Researcher: What surface of the target does this binder cover? The target is the quinol monooxygenase YgiN from Nannocystis, and the binder is a nanobody.

Target sequence: MEDRSVHVVTTLSTRPQAPEAFAGAMRELVQAGRGLPGNRRFEAYQGTSDPREFVVIEVWDSDEAADAHLSADHTEQTFAAIGPLLAVPSAIVRHVRVA

Starting nanobody: EVQLVESGGRLVRTGGSLRLSCAASGFLSRKYTIGWFRQAPGKEREVVAAITLSSGSTWHADFVKGRFTISRDNAKNTVYLQMNSLKPEDTAVYYCAAFRADDDDLENFIILYWGQGTQVTVSS

The two are predicted to dock like this:
């Protein structure tokens, strides 16, 4: 019997001057996301070798919970603010756990 | 659940035409842009065309201008890619995706939803 939980791993790369602003935006997004129904985990990480590299890890109870997070006003505001900070496009990809 | 489902990919001859469809189920914010991407073997995915859900503004990559046209049918929640004058180099898996961008500029966006892809093969 499979768990309906949704696991998200997102990699992001920022422009050279943007890592501090990006990290700030991620702190706000993480704090807000942890308050949403169905969030089990929400963490953002910065690379130690390249501080412009970031990984965001999320776990949600369901696709519906993940969808609600993506459409939330604060998430939309964050995505509008961080888009200009990215060096390359990024993708949010959902997974199921296999191990 | 929000899902994007592509259809219409098939084998066609050089010079032929094909229309791809991307059907969206579930709710998509009007702030999203829907785009078509393609991935040829051994290459990275590349954006082909995009259309905003808010205004219907469109963008097309230079390598497809004059040959491909993106459009949408709001009543059916469907986005189309009309592909004319097809060439062997258009052979790829075509994906639709929903994403946010500040404007029609597609350099810095976050893709929120992907389709599973539809194969287009253009024979000599």
């Amino acid at each position: 019997m499979e768990d309906r939980s949704v696991h998200v791993v997102t990699t992001l790369s920022t422009r050279p001057q943007a890592p501090e602003a990006f990290a700030g935006a991620m702190r706000e997004l993480v704090q807000a996301g942890r308050g949403l129904p169905g969030n089990r985990r929400f963490e953002a990480y910065q690379g130690t070798s390249d501080p412009r590299e970031f990984v965001v890890i999320e776990v949600w109870d369901s696709d519906e919970a993940a969808d609600a997070h993506l459409s939330a006003d604060h998430t939309e505001q964050t995505f509008a603010a961080i888009g200009p900070l990215l060096a390359v496009p990024s993708a949010i990809v959902r997974h199921v756990r296999v191990a | 659940e929000v899902q994007l489902v592509e259809s219409g990919g098939r084998l066609v001859r050089t010079g032929g035409s094909l229309r791809l469809s991307c059907a969206a189920s579930g709710f998509l914010s009007r702030k999203y842009t829907i785009g078509w991407f393609r991935q040829a073997p051994g290459k990275e995915r590349e954006v082909v065309a995009a259309i905003t859900l808010s205004s219907g503004s469109t963008w097309h990559a230079d390598f497809v201008k004059g040959r491909f046209t993106i459009s949408r049918d709001n009543a059916k929640n469907t986005v189309y890619l009309q592909m004319n004058s097809l060439k062997p180099e258009d052979t790829a898996v075509y994906y639709c995706a929903a994403f946010r961008a500040d404007d029609d500029d597609l350099e810095n966006f976050i893709i929120l939803y992907w389709g599973q892809g539809t194969q287009v093969t253009v024979s000599s």

Modeller: It covers a helical stretch and the neighbouring loop. There the target offers a hydrophobic patch of L70, F79, I82, L86 and I92, accessible backbone at S90 and I92, and the charged residues D67, E76 and R94. Most contacts come from the nanobody's third binding loop, CDR3. Numbering is sequential along each chain and follows no antibody scheme. All structures and outcomes here are computed, with each effect judged at the predicted interface rather than measured.

Researcher: Each round is compared with the best design so far, initially the start. What does L112->F do in CDR3?

Modeller: Predicted binding is sharply reduced, so leucine stays. It nestles against the target's L70, F79 and I92, whereas the phenylalanine variant cannot be placed reliably. The ring is probably too bulky for that space.

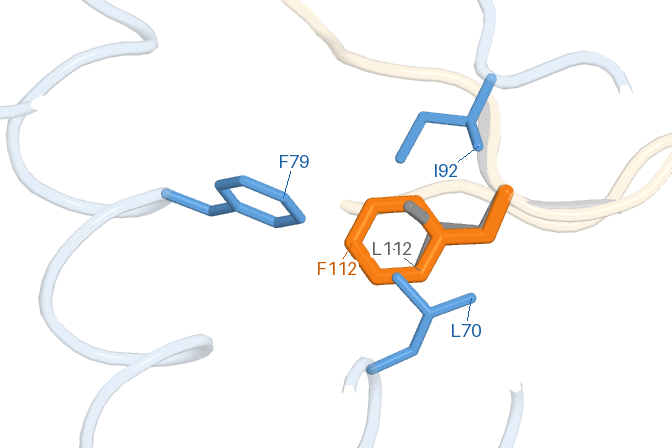
L112->F beside target L70, F79 and I92, with the old side chain gray, the new one orange and target residues blue. Each close-up shows one of several predicted models, with close polar atoms joined by dashes; only those that persist from model to model count as bonds in the text.

Researcher: And R100->N, also in CDR3?

Modeller: The modelled interaction gets much weaker. Arginine forms a salt bridge with target E76 and lies against F79. With asparagine the binding arrangement becomes uncertain, plausibly because a short, neutral side chain supplies neither the reach nor the charge.

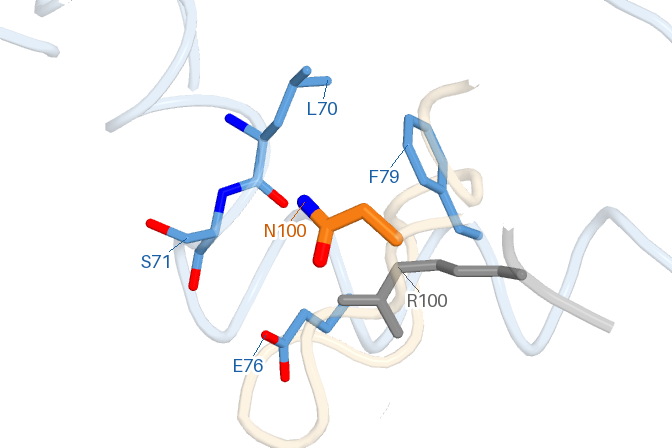
R100->N, overlaid on the earlier pose, with target L70, S71, E76 and F79.

Researcher: What about R100->G?

Modeller: That is expected to hurt badly too, and arginine stays. No dependable pose emerges. Glycine has no side chain to offer the target's E76 or F79, and it may also loosen the loop.

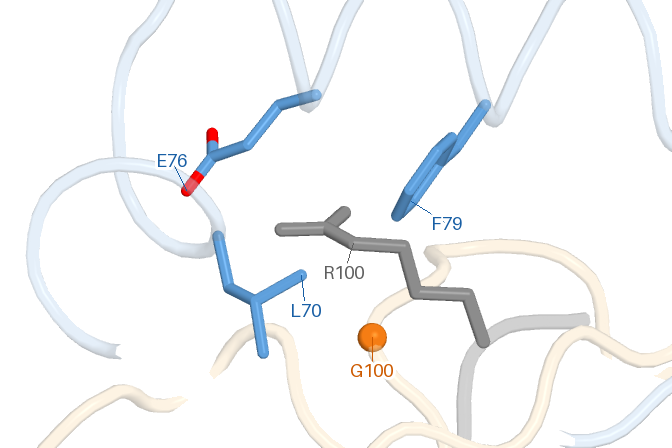
R100->G, overlaid on the earlier pose, with target L70, E76 and F79.

Researcher: How does I110->L fare, further along CDR3?

Modeller: Predicted binding is reduced, so isoleucine is retained. It sits among the target's F79, I82, L86 and I92, while the leucine variant has no trustworthy placement. The two residues share their size and hydrophobic character, which suggests that the branching pattern matters.

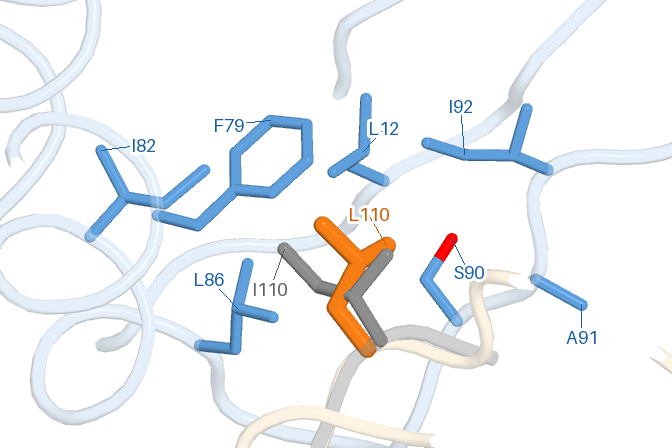
I110->L among target residues including F79, I82, L86 and I92.

Researcher: In the first binding loop, CDR1, what happens with Y32->A?

Modeller: Predicted binding is improved, and the substitution is carried forward. Tyrosine only grazes target L70 and S71, and alanine makes no lasting contact. Elsewhere, binder F27 now meets target S71, while binder R100 loses its packing against E76. Removing the ring may let CDR1 settle differently.

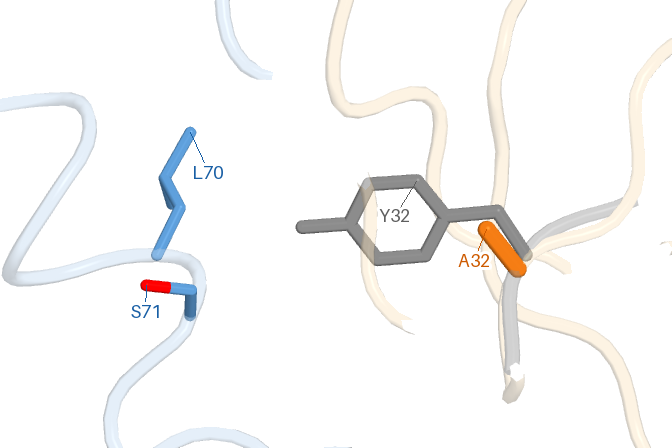
Y32->A near target L70 and S71.

Researcher: Back in CDR3, what does N108->I do?

Modeller: It is predicted to stabilize the complex and joins A32 in the best design so far. Asparagine merely brushes target G83 and L86, whereas isoleucine rests against P89. A hydrophobic side chain seems better suited to this largely nonpolar target loop.

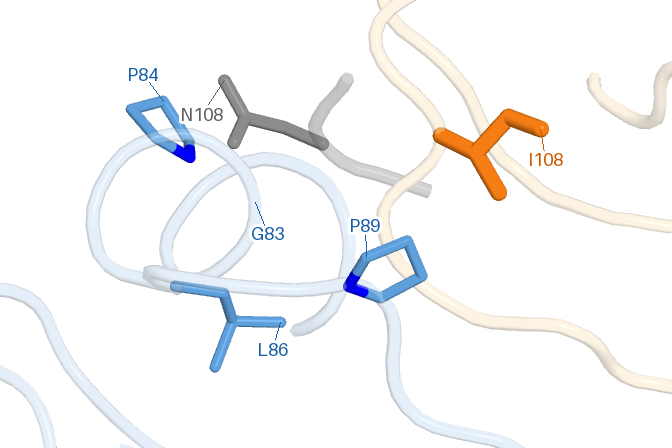
N108->I with target G83, P84, L86 and P89.

Researcher: What about K31->T in CDR1?

Modeller: Predicted binding is essentially unchanged, so lysine remains. Although it forms a salt bridge with target E76 in the starting model, it makes only glancing contact going into this round, as does threonine. That charge pair appears dispensable.

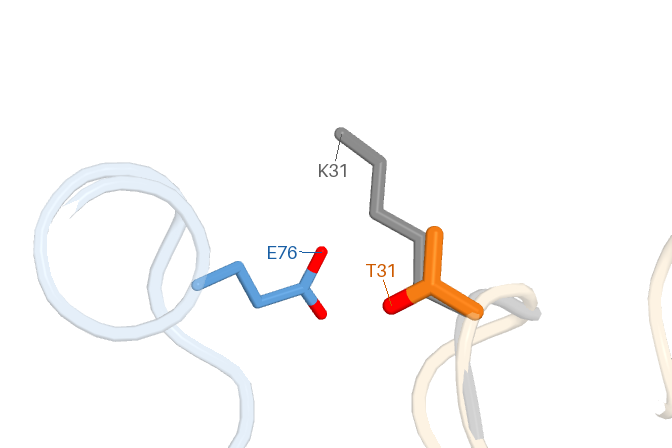
K31->T beside target E76.

Researcher: And D102->F in CDR3?

Modeller: The modelled interaction gets much stronger, and F102 is kept. Aspartate has no persistent contact with the target, but phenylalanine lies against its F79, G83 and L86. Glycine leaves room on a helix surface, so the ring probably covers G83 while burying the hydrophobic side chains nearby. The gain comes despite a lost hydrogen bond between binder S29 and target E76.

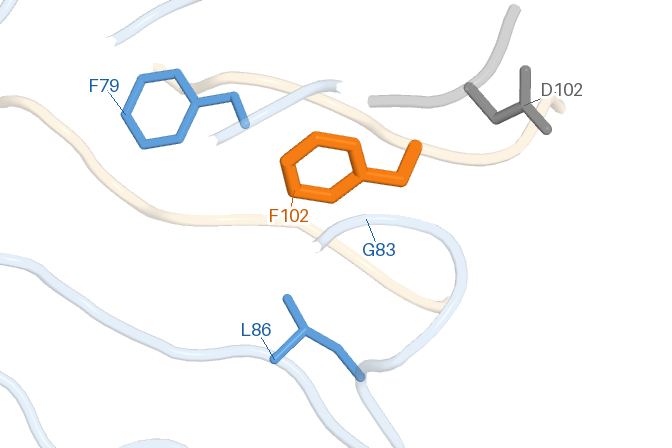
D102->F with target F79, G83 and L86.

Researcher: What does adding a hydroxyl there, F102->Y, do?

Modeller: The predicted effect is neutral, leaving phenylalanine in place. Tyrosine still covers target F79 and G83 and hydrogen-bonds to the F79 backbone, but gives up L86. Binder I110 also gains packing against target I82, while binder R100 loses it against F79. These changes may simply cancel.

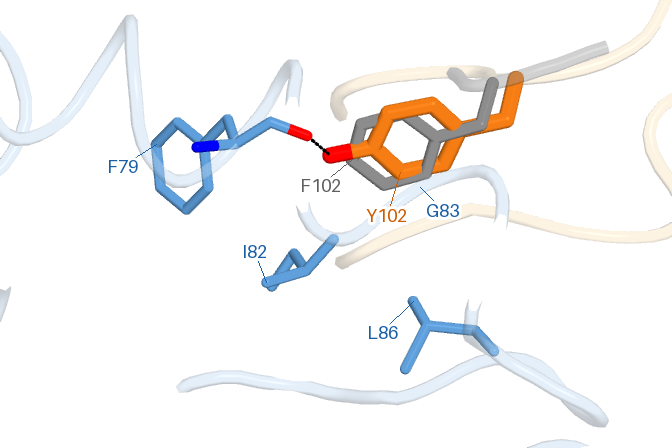
F102->Y with target F79, I82, G83 and L86.

Researcher: How does the round with I111->W in CDR3 go?

Modeller: It is predicted to destabilize the complex severely, so it is dropped. Both residues make backbone hydrogen bonds with the backbone of target S90 and I92, and both lean on A91. The contacts do not explain the loss.

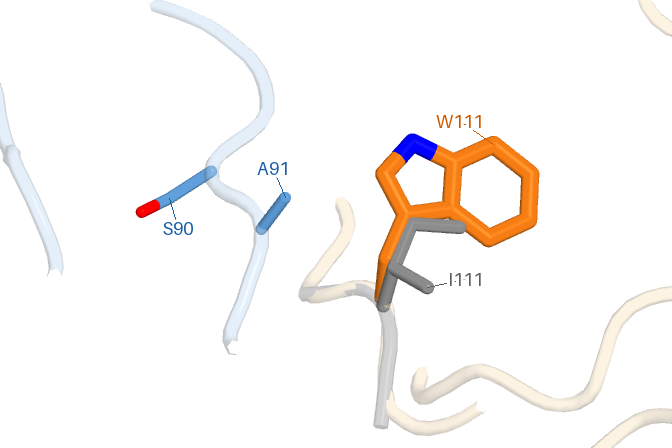
I111->W beside target S90 and A91.

Researcher: What does R100->G do now that the binder has A32, I108 and F102?

Modeller: Predicted binding is again greatly reduced, and arginine stays. The salt bridge to target E76 disappears, glycine hardly reaches F79, and the nanobody shifts. Binder A101 picks up contact with F79, but binder F102 loses both F79 and G83, and binder F27 leaves target S71. Arginine therefore seems to help position other contacts.

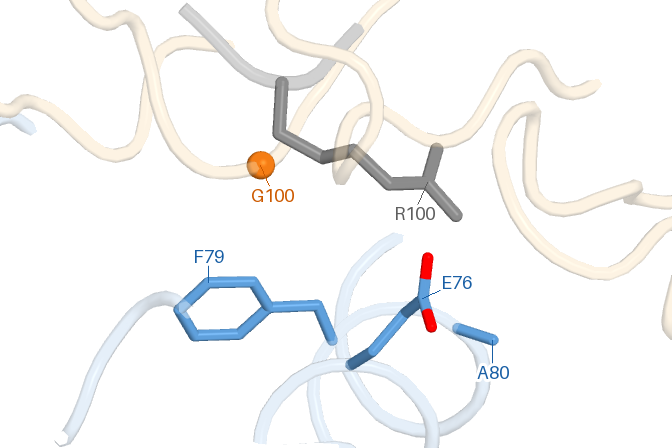
R100->G with target E76, F79 and A80.

Researcher: What about the charge reversal R30->D in CDR1?

Modeller: The modelled interaction is about as strong as before, and R30 is retained. Neither side chain holds a contact with the target, which probably explains why the charge matters so little.

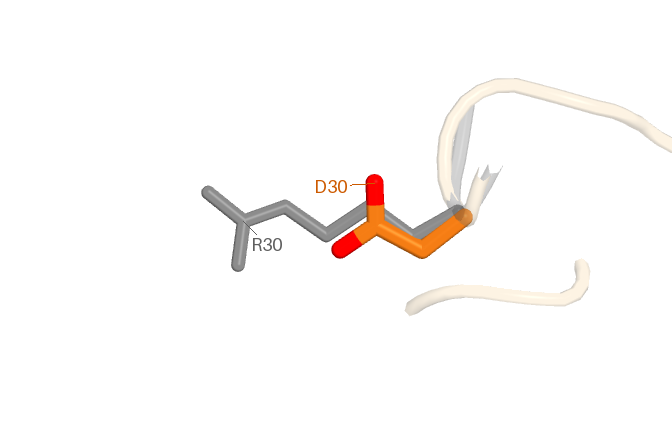
R30->D, with no target residue close enough to be drawn.

Researcher: And F109->Y in CDR3?

Modeller: Predicted binding holds level, so phenylalanine stays. Either residue sits against target P89 and forms a backbone-to-backbone hydrogen bond with S90. The hydroxyl appears to add nothing that this site uses.

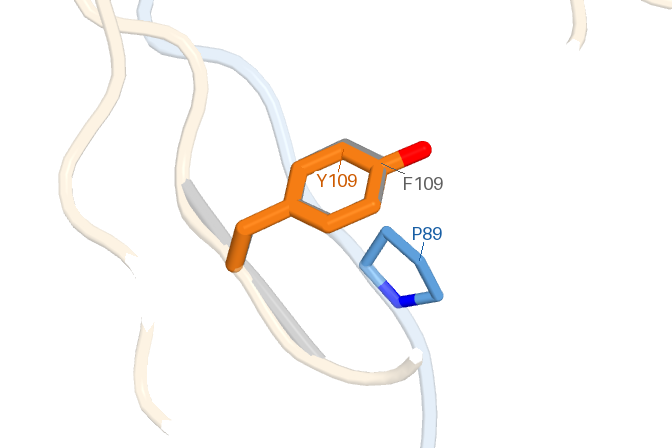
F109->Y beside target P89.

Researcher: What happens with I110->N?

Modeller: The predicted effect is strongly negative, and the substitution is set aside. In the best design so far, isoleucine contacts target F79, L86, S90 and I92. With asparagine the nanobody adopts another pose, where that residue meets L70 and hydrogen-bonds to the I92 backbone. Burying a polar amide in the original hydrophobic site is probably costly.

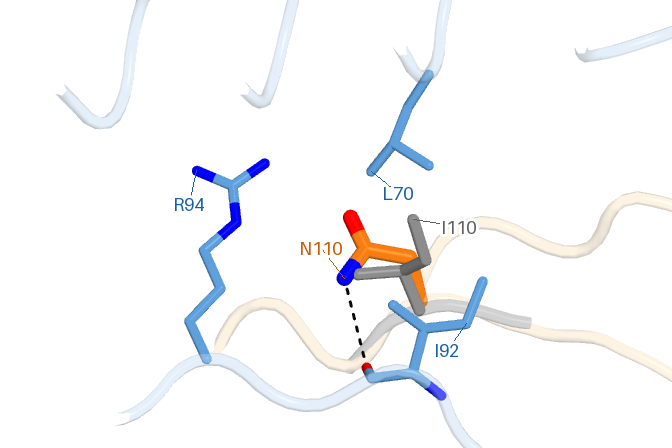
I110->N, with the old binder overlaid on the new pose, near target L70, I92 and R94.

Researcher: How about I108->L?

Modeller: It is expected neither to help nor to hurt, so I108 remains. By this round isoleucine lies along target L86, A87 and V88, and leucine keeps L86 and V88. This position seems less particular about branching than binder position 110.

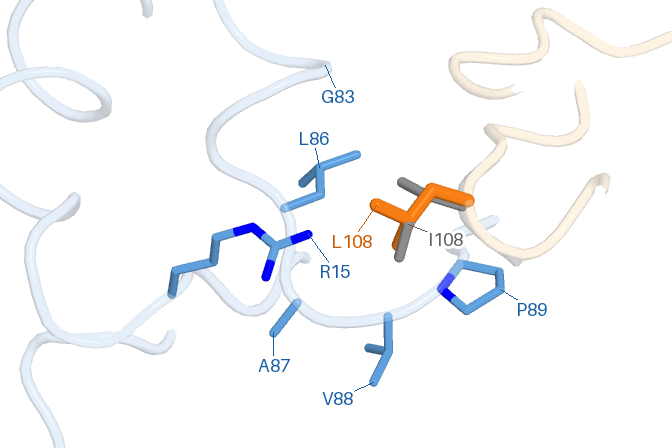
I108->L with target residues including L86, A87, V88 and P89.

Researcher: At the end of CDR3, what does Y113->H do?

Modeller: Predicted binding is about the same, and tyrosine is kept. It hydrogen-bonds to target D67 and R94 and rests against D67 and L70, while the smaller histidine only skims all three. The contacts alone would suggest a loss, so those bonds may contribute little net benefit.

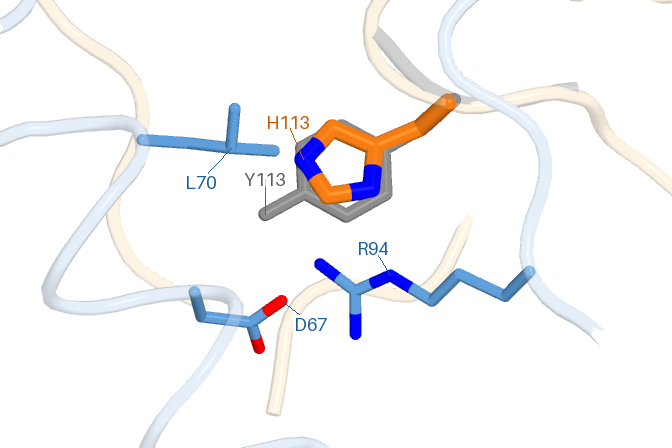
Y113->H with target D67, L70 and R94.

Researcher: And I111->V?

Modeller: There is no appreciable predicted effect, and isoleucine stays. Valine preserves the backbone hydrogen bonds to target S90 and I92 and the contact with A91. Isoleucine and valine are both compact and beta-branched, favoring an extended backbone, which may be why they suit this position better than tryptophan.

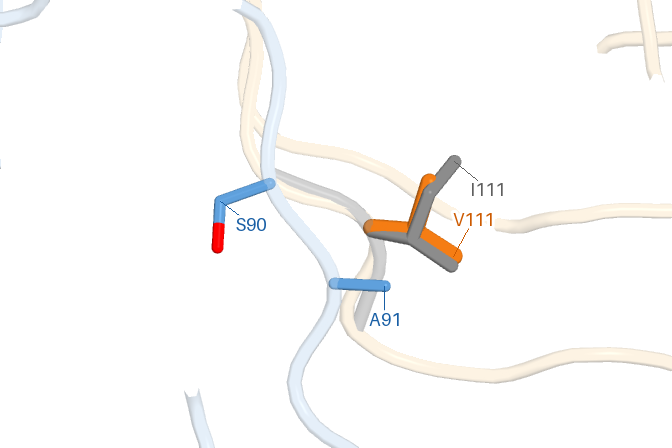
I111->V beside target S90 and A91.

Researcher: What does I110->Q do?

Modeller: The modelled interaction becomes far weaker, so isoleucine is retained. Its contacts with target F79, L86, S90 and I92 are lost, and glutamine meets L70 in a different binding arrangement. As with asparagine, the likely cause is a polar group at a hydrophobic site.

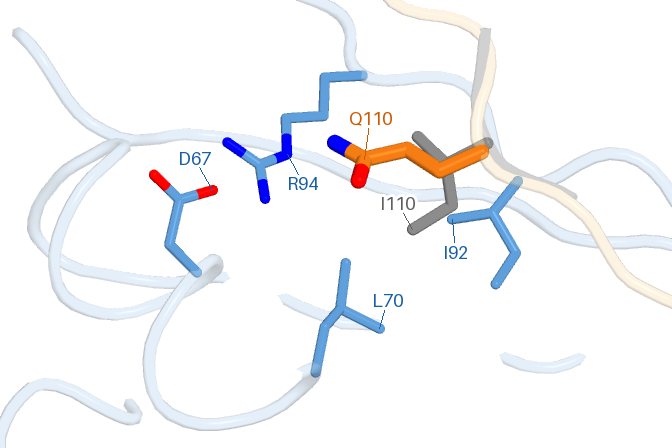
I110->Q, with the old binder overlaid on the new pose, near target D67, L70, I92 and R94.

Researcher: Which design ranks best overall?

Modeller: The one carrying Y32->A/D102->F/N108->I. Its predicted binding is greatly improved over the start, and its interface is modelled with confidence.

Final sequence: EVQLVESGGRLVRTGGSLRLSCAASGFLSRKATIGWFRQAPGKEREVVAAITLSSGSTWHADFVKGRFTISRDNAKNTVYLQMNSLKPEDTAVYYCAAFRAFDDDLEIFIILYWGQGTQVTVSS

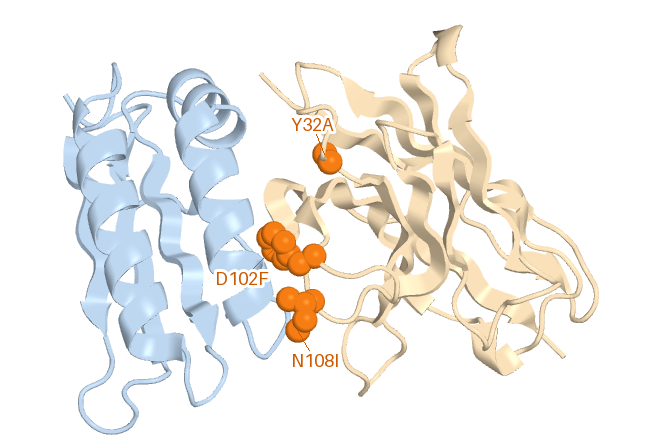
The whole final complex, with the target pale blue, the binder pale orange and side chains that differ from the start as orange spheres.

Researcher: So what does this target want from a binder?

Modeller: The predictions favor a CDR3 that covers the target's hydrophobic patch around F79 and L86. On the binder, that means isoleucine at 110, leucine at 112, phenylalanine or tyrosine at 102, and isoleucine or leucine at 108. Arginine at 100 supplies a salt bridge to target E76 and appears to steady the pose. Binder positions 109 and 111 pair with the target backbone, with phenylalanine or tyrosine suiting the former and isoleucine or valine the latter. Alanine is preferred to tyrosine at 32, while 30, 31 and 113 tolerate the substitutions tried.

The predictions argue against replacing binder R100 with a short, neutral residue, putting an amide or even leucine at 110, or introducing a large ring at 111 or 112. Added hydrophobic surface is expected to help where a polar residue makes little contact beside the nonpolar patch, while positions already nestled into it appear to need a close match in shape.